Designing a minibinder against bacterial S23 ribosomal protein

The target is a bacterial S23 ribosomal protein, with the sequence: MRDFRNFSVWRKAHALTLRVYAVSGGFPLDERYGLTSQIRRAVASVPTNIAEGCGRGSWSDMRRFLLIAFGSASETEYLILLTRDLGYLGQEQSGELLQAVQEVKRMLGGLVAKIDLKLSVGSAGSAALSDR

The starting binder is: MIKEIISKILNKIKDIIADLLKKYKNDPEIRKILKKILKIVFKLLAKVDTGEENDDFDDVIDDL

The predicted pose of the binder on its target:
């Protein structure tokens, strides 16, 4: 098992989560249980799933949770675009958030590529869910 | 444009190293060298892609 706090991808995802909580506090009150709740749930799922993957015992499980985190980052990205287009976020705020979520997605993609290479090379040997 | 070319070169090197690791299953000295090169390749890919080096999960390469 791994300490998720040691990973750059988690630190970036956590920082993104804090930023989304801060900016979504300015959304209209009518959205409190709508888009405010939805974007906060989506963005918090990103570092949560990274942390859960770090608590697993196999690279196959880690890969699965990193892909779930990637999906949550994609949902967050859409909700940033939506709340920008509804006028809840300014162009500068949404641009900064889009850059941050896209960076997290690229980092997750790179980590999944490392694991995919491991699984590809390991298919010629013992590719079972290892005791690791 | 230059970043895209560098990324394509690095990905080709990554694929070659993966194929060599499949070929040299029983040569721990060759595999040790290939794993070191592979870590460098992933570090450079991260730098090209995000502007920062990233060694997150490099231990997955040690397990190859």
């Amino acid at each position: 098992m791994r300490d998720f706090r040691n990973f750059s991808v988690w630190r970036k995802a956590h920082a993104l989560t804090l930023r989304v909580y801060a900016v979504s506090g300015g959304f209209p009150l009518d959205e409190r249980y709508g888009l405010t709740s939805q974007i906060r749930r989506a963005v918090a799922s990103v570092p949560t799933n990274i942390a859960e993957g770090c608590g697993r015992g196999s690279w196959s499980d880690m890969r699965r949770f990193l892909l779930i985190a990637f999906g949550s980052a994609s949902e967050t990205e859409y909700l940033i675009l939506l709340t920008r287009d509804l006028g809840y976020l300014g162009q500068e705020q949404s641009g900064e958030l889009l850059q941050a979520v896209q960076e997290v997605k690229r980092m997750l993609g790179g980590l999944v590529a490392k694991i995919d290479l491991k699984l590809s090379v390991g298919s010629a040997g013992s590719a079972a869910l290892s005791d690791r | 444009m230059i970043k895209e070319i560098i990324s394509k070169i690095l990905n080709k090197i990554k694929d070659i190293i993966a194929d060599l690791l499949k070929k040299y299953k029983n040569d721990p000295e060759i595999r040790k060298i290939l794993k070191k090169i592979l870590k460098i390749v992933f570090k450079l890919l991260a730098k090209v892609d995000t502007g920062e080096e990233n060694d997150d999960f490099d231990d997955v390469i040690d397990d190859l």

All structures and binding outcomes described here come from computation rather than measurement.

What does L64I, at the binder's C-terminal end, do to the starting design? The modelled interaction gets stronger, and this mutant becomes the baseline. L64 rests against the target's L117, K118 and V121, whereas I64 keeps only K118 and V121, and the binder's D63 loses its backbone hydrogen bond to K118. The contacts do not explain the gain, though a side chain that branches nearer the backbone may fit this spot better.

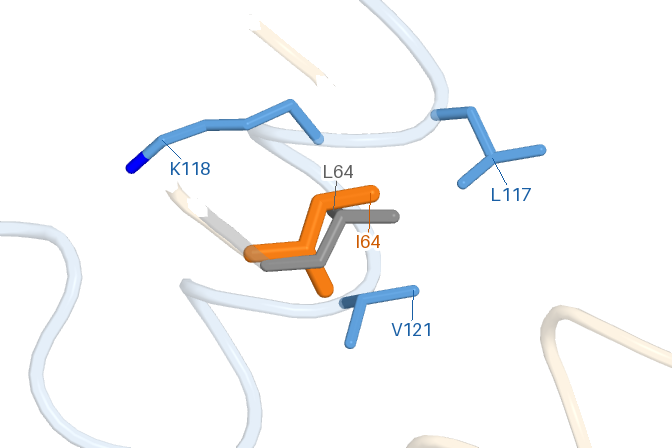
L64I beside the target's L117, K118 and V121, with the old side chain in gray, the new one in orange and target residues in blue. These views use one predicted model apiece and draw its polar contacts as dashes; the description keeps to bonds found in a majority of the models.

How does the binder respond to K14N/D49R, in its first and second helices? Predicted binding is about the same, so the baseline stays. N14 touches the target's L117 as lysine did. R49 keeps the hydrogen bond to the target's R106 despite the reversed charge, which makes sense for a bond made through the binder's backbone.

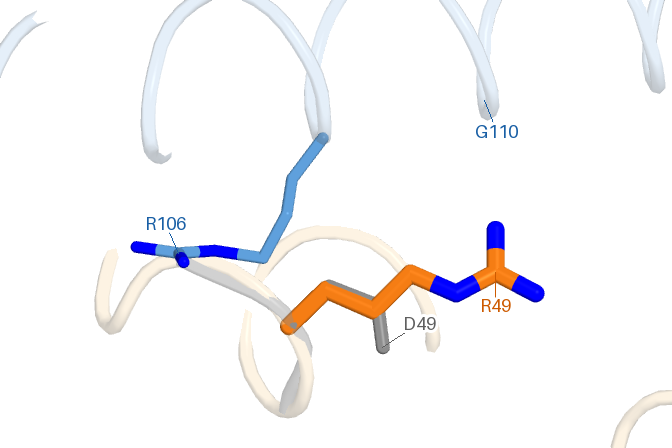
D49R with the target's R106 and G110.

What follows from F57G/D63S, in the loop before the third helix and in that helix? The pair is computed to be favorable and is carried forward. F57 lies against a broad, largely nonpolar target patch including F7, W59, M62, L66 and L111, and glycine gives up nearly all of that. S63 replaces aspartate's hydrogen bond to the target's W59 with simple contact and restores the backbone bond to K118. Elsewhere, the binder's T50 gains contact with R106 and its D58 loses a salt bridge to K114. Glycine may let the loop settle more comfortably, but neither mutation can be credited alone.

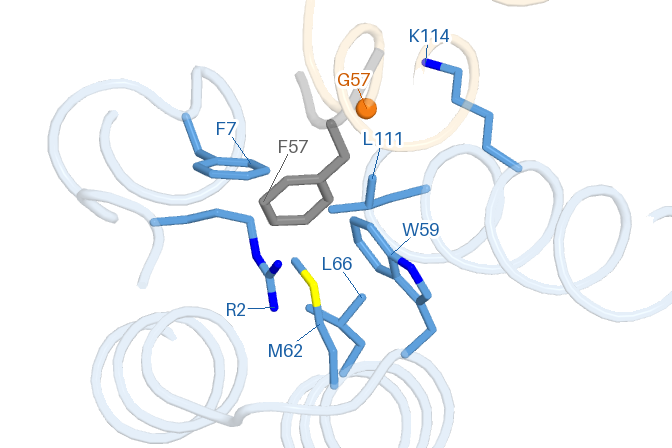
F57G among the target's F7, W59, M62, L66 and L111.

Where does K14I/K47I/D49E, across the first two helices, leave the design? The modelled interaction strengthens, making this the new baseline. I14 offers a wholly nonpolar side chain to the target's L117, E49 retains the backbone bond to R106, and position 47 has no lasting target contact before or after. The binder's I64 now reaches L117, while its A18 slips away. Better hydrophobic matching around L117 is plausible, although the mutations are not separated.

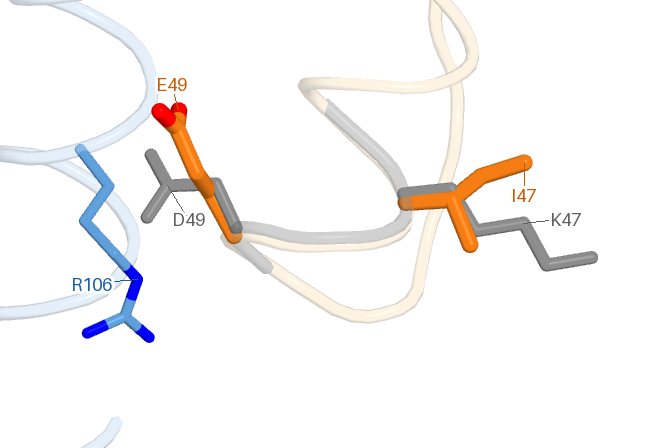
D49E and K47I, shown with the target's R106.

What if I64L returns the last residue to leucine? The modelled interaction gets weaker, and isoleucine stays. Both side chains meet the target's L117, K118 and V121, so the difference presumably lies in shape. Isoleucine has now been preferred over leucine in two different backgrounds.

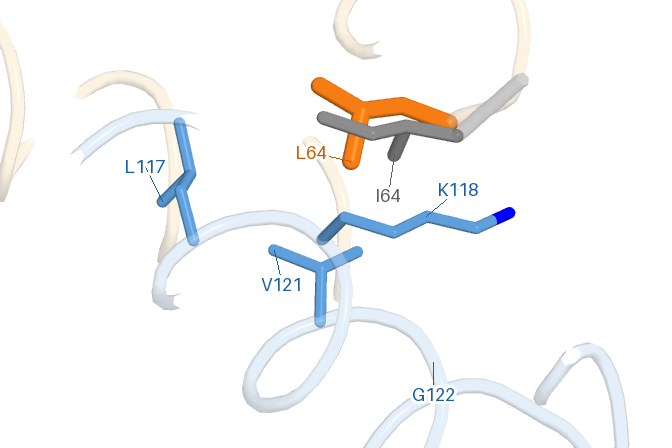
I64L next to the target's L117, K118 and V121.

How does L21F/E49D, in the first and second helices, compare with the baseline? It is computed to be unfavorable and is set aside. F21 makes fuller contact with the target's V121 than leucine did, and D49 keeps the backbone bond to R106, but the binder's I14 loses L117. The larger ring may nudge the first helix out of place, though the shorter acid could also contribute.

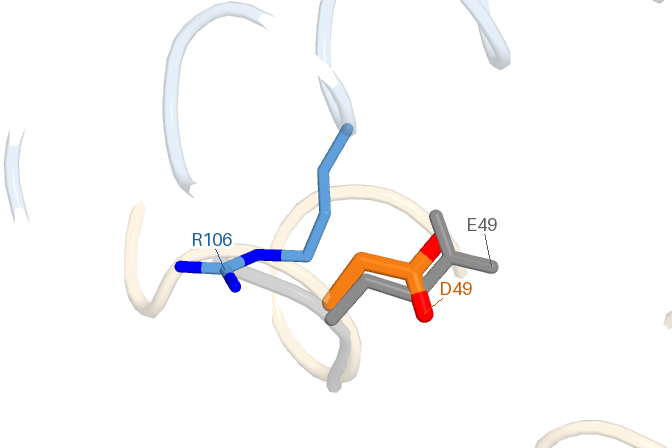
E49D beside the target's R106.

What is the effect of F42L/D59G/I61L, in the second and third helices? Predicted binding falls sharply, with no reliable bound arrangement, and the baseline is kept. In the baseline, F42 lies against the target's K114 and L117, I61 against K114, and D59 only grazes R2 and W59. Reshaping the residues around K114 while putting a flexible glycine into a short helix could undermine both packing and fold.

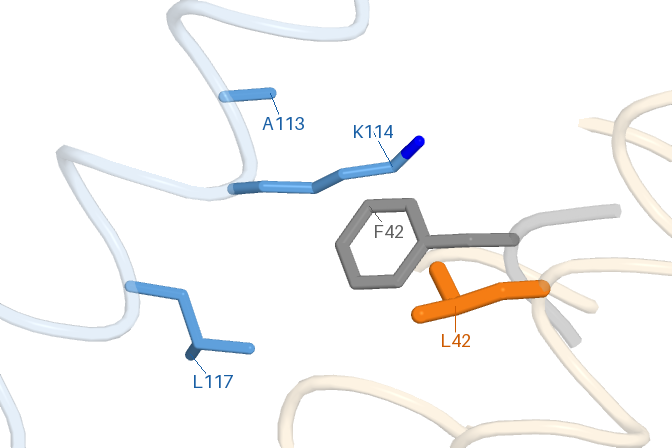
F42L laid onto the earlier design's pose, near the target's A113, K114 and L117.

What comes of K22L/E52F, in the first helix and the loop after the second? The modelled interaction weakens, so neither is adopted. L22 touches the target's V121 just as lysine did. F52 spreads over K12, E103 and M107, removing an acid from near E103 but also sacrificing glutamate's salt bridge to K12. That bridge may be worth more than the added nonpolar contact.

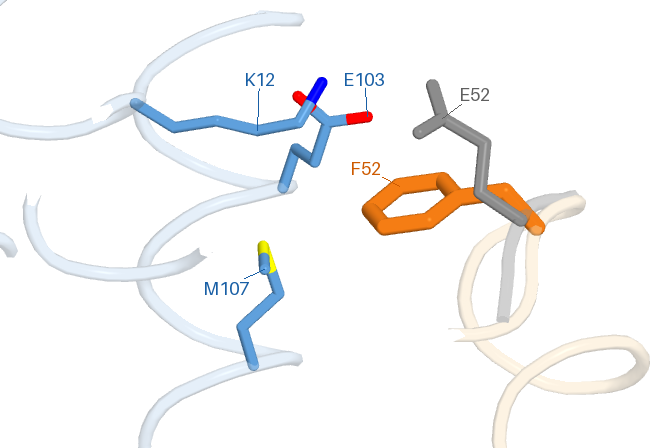
E52F with the target's K12, E103 and M107.

Does F42Y/I64V, in the second helix and at the C-terminus, change the prediction? Computed binding is essentially unchanged, and the baseline stands. Y42 keeps an aromatic ring against the target's K114 and L117. V64 holds K118 and V121 but no longer reaches L117, and a few neighboring contacts shuffle. Valine branches close to the backbone as isoleucine does, which fits a preference for that shape at position 64.

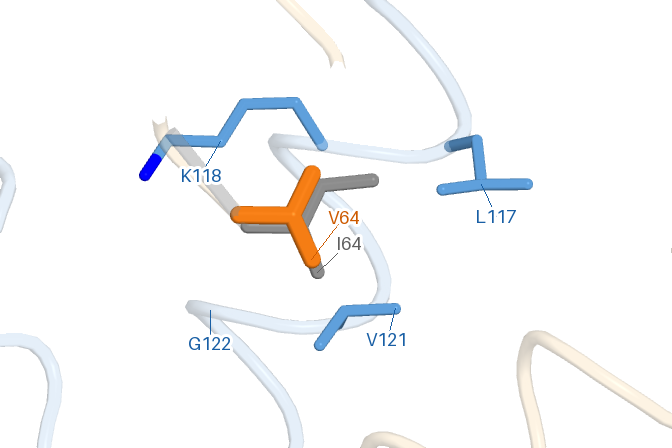
I64V beside the target's L117, K118 and V121.

What happens with L38R/E49D/D59R, spanning the second and third helices? The combination is computed to be strongly unfavorable, yields no trustworthy complex and is dropped. L38 normally sits against the target's L117, a poor partner for a charged arginine. R59 would also bring positive charge near the target's R2, and E49D has already appeared in a mutant predicted to be weaker. Any of these could contribute.

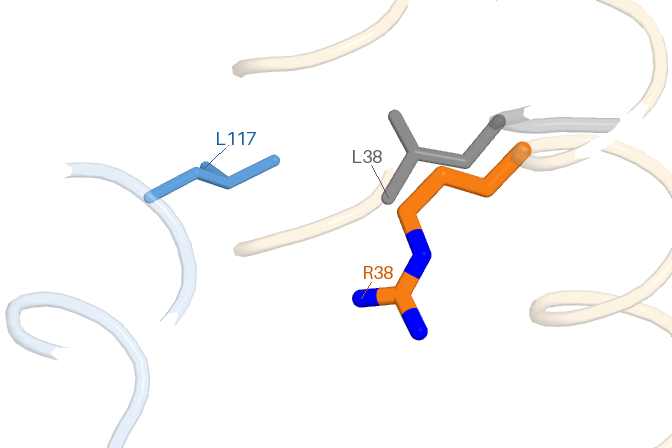
L38R laid onto the earlier design's pose, with the target's L117.

How does M1S/T50L, at the N-terminus and in the second helix, fare? Here the modelled interaction gets stronger, and the mutant takes over as the baseline. T50 only brushes the target's E103, R106 and M107, whereas L50 settles against M107, a natural nonpolar partner. The binder's N54 loses contact with the target's S8. Position 1 makes no steady contact in either form, so leucine is the likelier cause, although it is not tested alone.

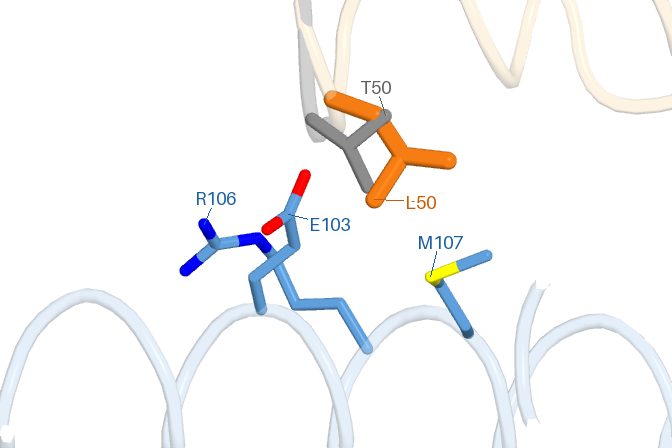
T50L near the target's E103, R106 and M107.

What does the single mutation A18Q do in the first helix? The modelled interaction becomes much weaker, and alanine is retained. A18 lies just within reach of the target's L117 and V121. With glutamine the binder adopts a different pose, in which Q18 touches Q99 and hydrogen-bonds to E103. The original arrangement probably cannot accommodate a longer polar side chain here, so the new bond accompanies a displaced interface.

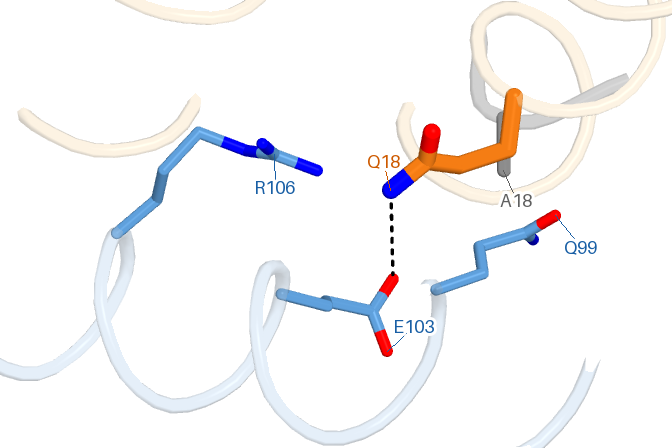
A18Q with the old binder laid onto the new pose, near the target's Q99, E103 and R106.

What about E53P/D59E, in the loop and the third helix? The prediction hardly moves, leaving the baseline in place. Position 53 has no persistent target contact as either residue. The longer E59 reaches the target's W59 more fully, and the binder's S63 gains a hydrogen bond to that tryptophan. These additions bring no evident net benefit, but the pair shows that a different acid can be tolerated at 59.

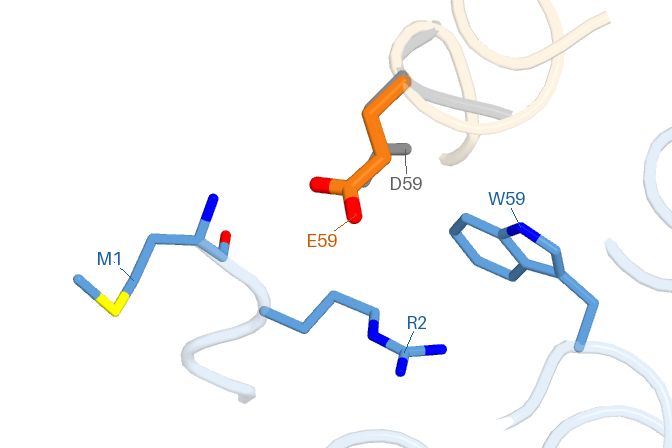
D59E with the target's M1, R2 and W59.

How is binding affected by K22W/I64Q, in the first helix and at the C-terminus? It is predicted to be far weaker, with no dependable placement of the binder, so the baseline remains. Both original residues touch the target's V121, and I64 also meets L117 and K118. A bulky tryptophan may crowd this end of the interface, while glutamine puts a polar amide where a branched hydrocarbon fitted.

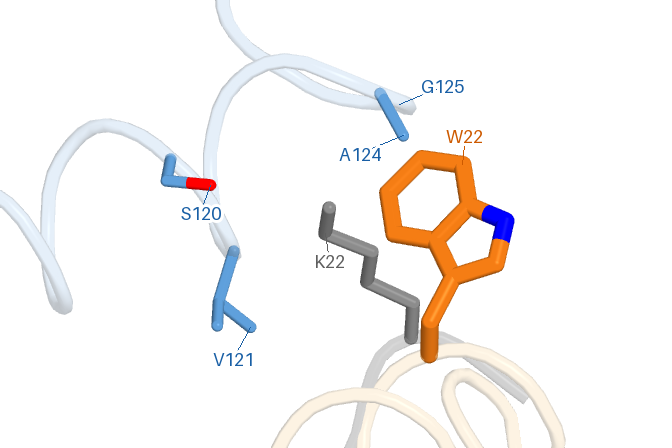
K22W laid onto the earlier design's pose, beside the target's S120, V121 and A124.

What results from A18P/V60M, in the first and third helices? The pair is computed to be highly unfavorable and is not kept. P18 touches the target's L117, but proline lacks the backbone NH needed within a helix. V60 nestles among the target's W59, K114, I115 and K118, whereas M60 shifts toward M62 and L111 and leaves both lysines. Helix strain or poorer seating could be responsible, and gains elsewhere, including a restored salt bridge from the binder's D58 to K114, do not compensate.

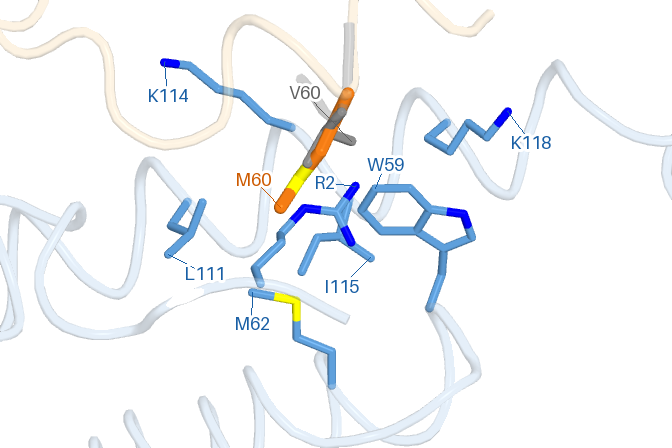
V60M among the target's W59, M62, L111, K114, I115 and K118.

Where does E49K/D59M, in the second and third helices, land? The modelled interaction gets far weaker, and the baseline is unchanged. K49 preserves the backbone bond to the target's R106, and M59 adds contact with R2, F7 and W59, but the binder's D56 loses its backbone bond to K114. Removing acids near a basic surface may be costly. Since arginine was tolerated at 49 in an earlier pair, suspicion leans toward position 59 and the disturbed loop.

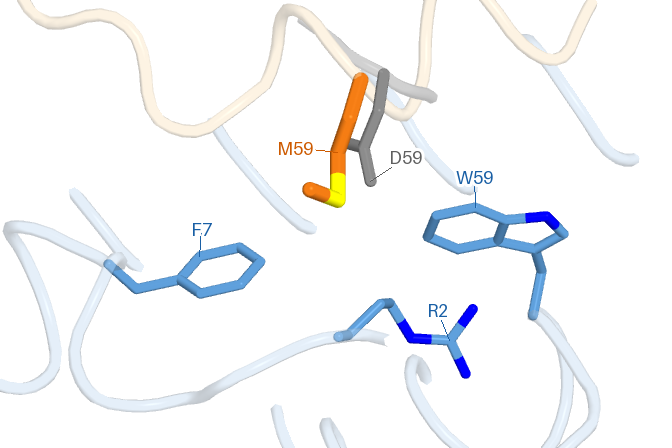
D59M next to the target's R2, F7 and W59.

What does D56N/S63Q, in the loop and the third helix, bring? Computed binding drops steeply, so both are discarded. D56 lies against the target's F7 and S8 and hydrogen-bonds to the backbone of S8 and V9. N56 gives up those bonds for one to the backbone of M107, though it keeps its own backbone bond to K114. Q63 touches W59 and K118 but lacks serine's backbone bond to K118. A carboxylate suits the exposed NH groups at the start of a helix, so losing that match is a likely contributor.

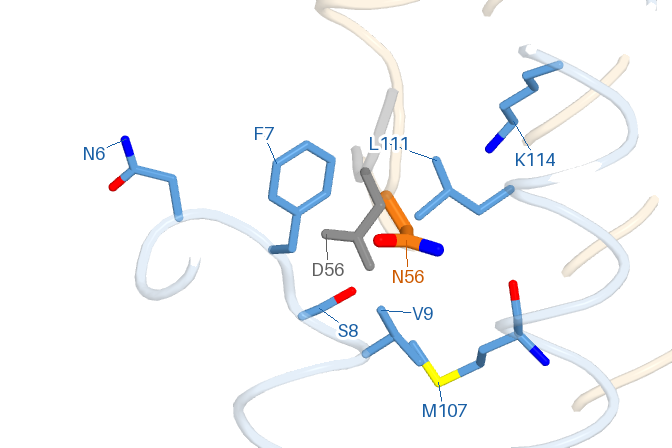
D56N with the target's F7, S8, V9, M107 and K114.

Does N11Q, in the first helix, make a difference? The modelled interaction stays about level, and asparagine remains. Neither amide makes sustained contact with the target, so a slightly longer side chain presumably has little to alter.

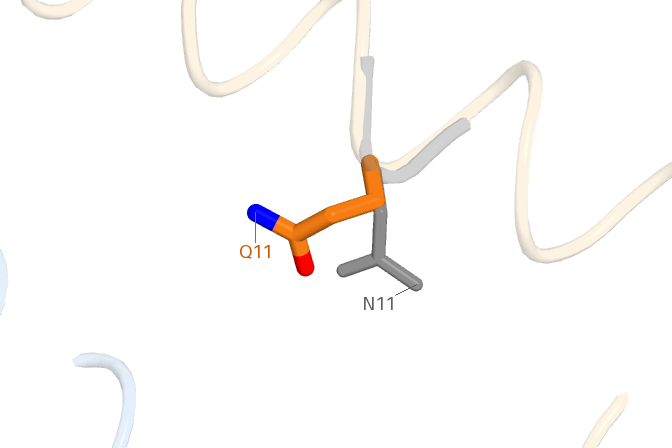
N11Q, with no target residue close enough to be drawn.

What is the outcome of L50F/D56Y, in the second helix and the following loop? This mutant is computed to be very unfavorable, and the baseline holds. F50 leaves the target's M107 for R106. Y56 touches M107 and L111 and bonds to the backbone of R106 and M107, abandoning S8 and V9. The binder also loses E49's bond to R106 and E52's salt bridge to K12. The rings appear to rearrange this region, and again a large predicted loss accompanies replacement of D56, although that change is never isolated.

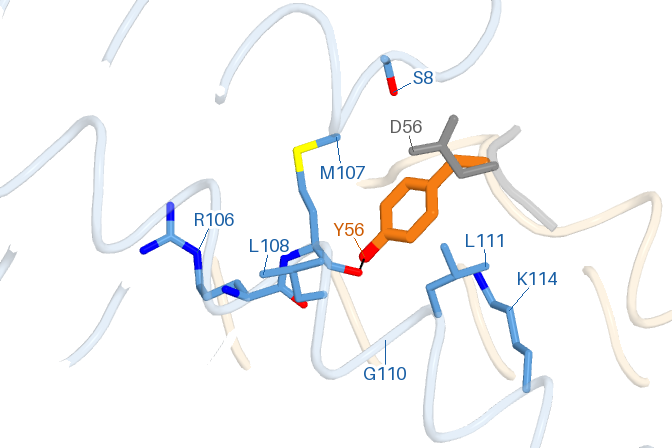
D56Y near the target's S8, R106, M107, L111 and K114.

The best design overall is the baseline reached with M1S/T50L. It carries M1S/K14I/K47I/D49E/T50L/F57G/D63S/L64I, has a confidently modelled interface and is predicted to bind far better than the start. Its sequence is: SIKEIISKILNKIIDIIADLLKKYKNDPEIRKILKKILKIVFKLLAIVELGEENDDGDDVIDSI

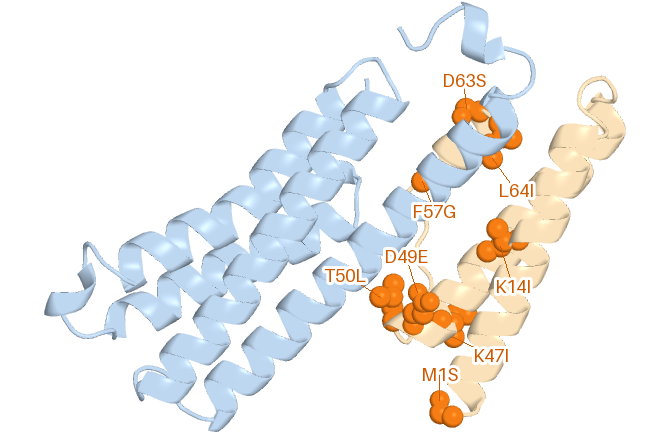
The final complex, with the target in pale blue, the binder in pale orange and side chains that differ from the start as orange spheres.

The predictions favor a binder that covers the target's L117, V121 and the hydrocarbon portions of K114 and K118 with well-fitted, mostly nonpolar side chains. Binder positions I14, L21, L38, I61 and an aromatic residue at 42 supply this surface, with K22 alongside V121. Position 64 does best with isoleucine, and valine appears tolerable. V60 sits compactly against the target's W59 and I115, and L50 matches M107.

The favored polar anchors are the binder's D56 against the backbone of the target's S8 and V9, its E52 paired with K12, and backbone bonds from positions 49, 56 and 63 to R106, K114 and K118. An acid at binder position 59 also looks preferable, while 57 needs no large side chain.

The clearest thing to avoid is glutamine at binder position 18, where there seems to be room only for something small. Evidence from combined mutations also argues against charge at 38, a polar residue at 64, proline within the first helix, and bulky rings at 21, 22, 50, 52 or 56. In these models, added contact seldom pays when it displaces an existing anchor.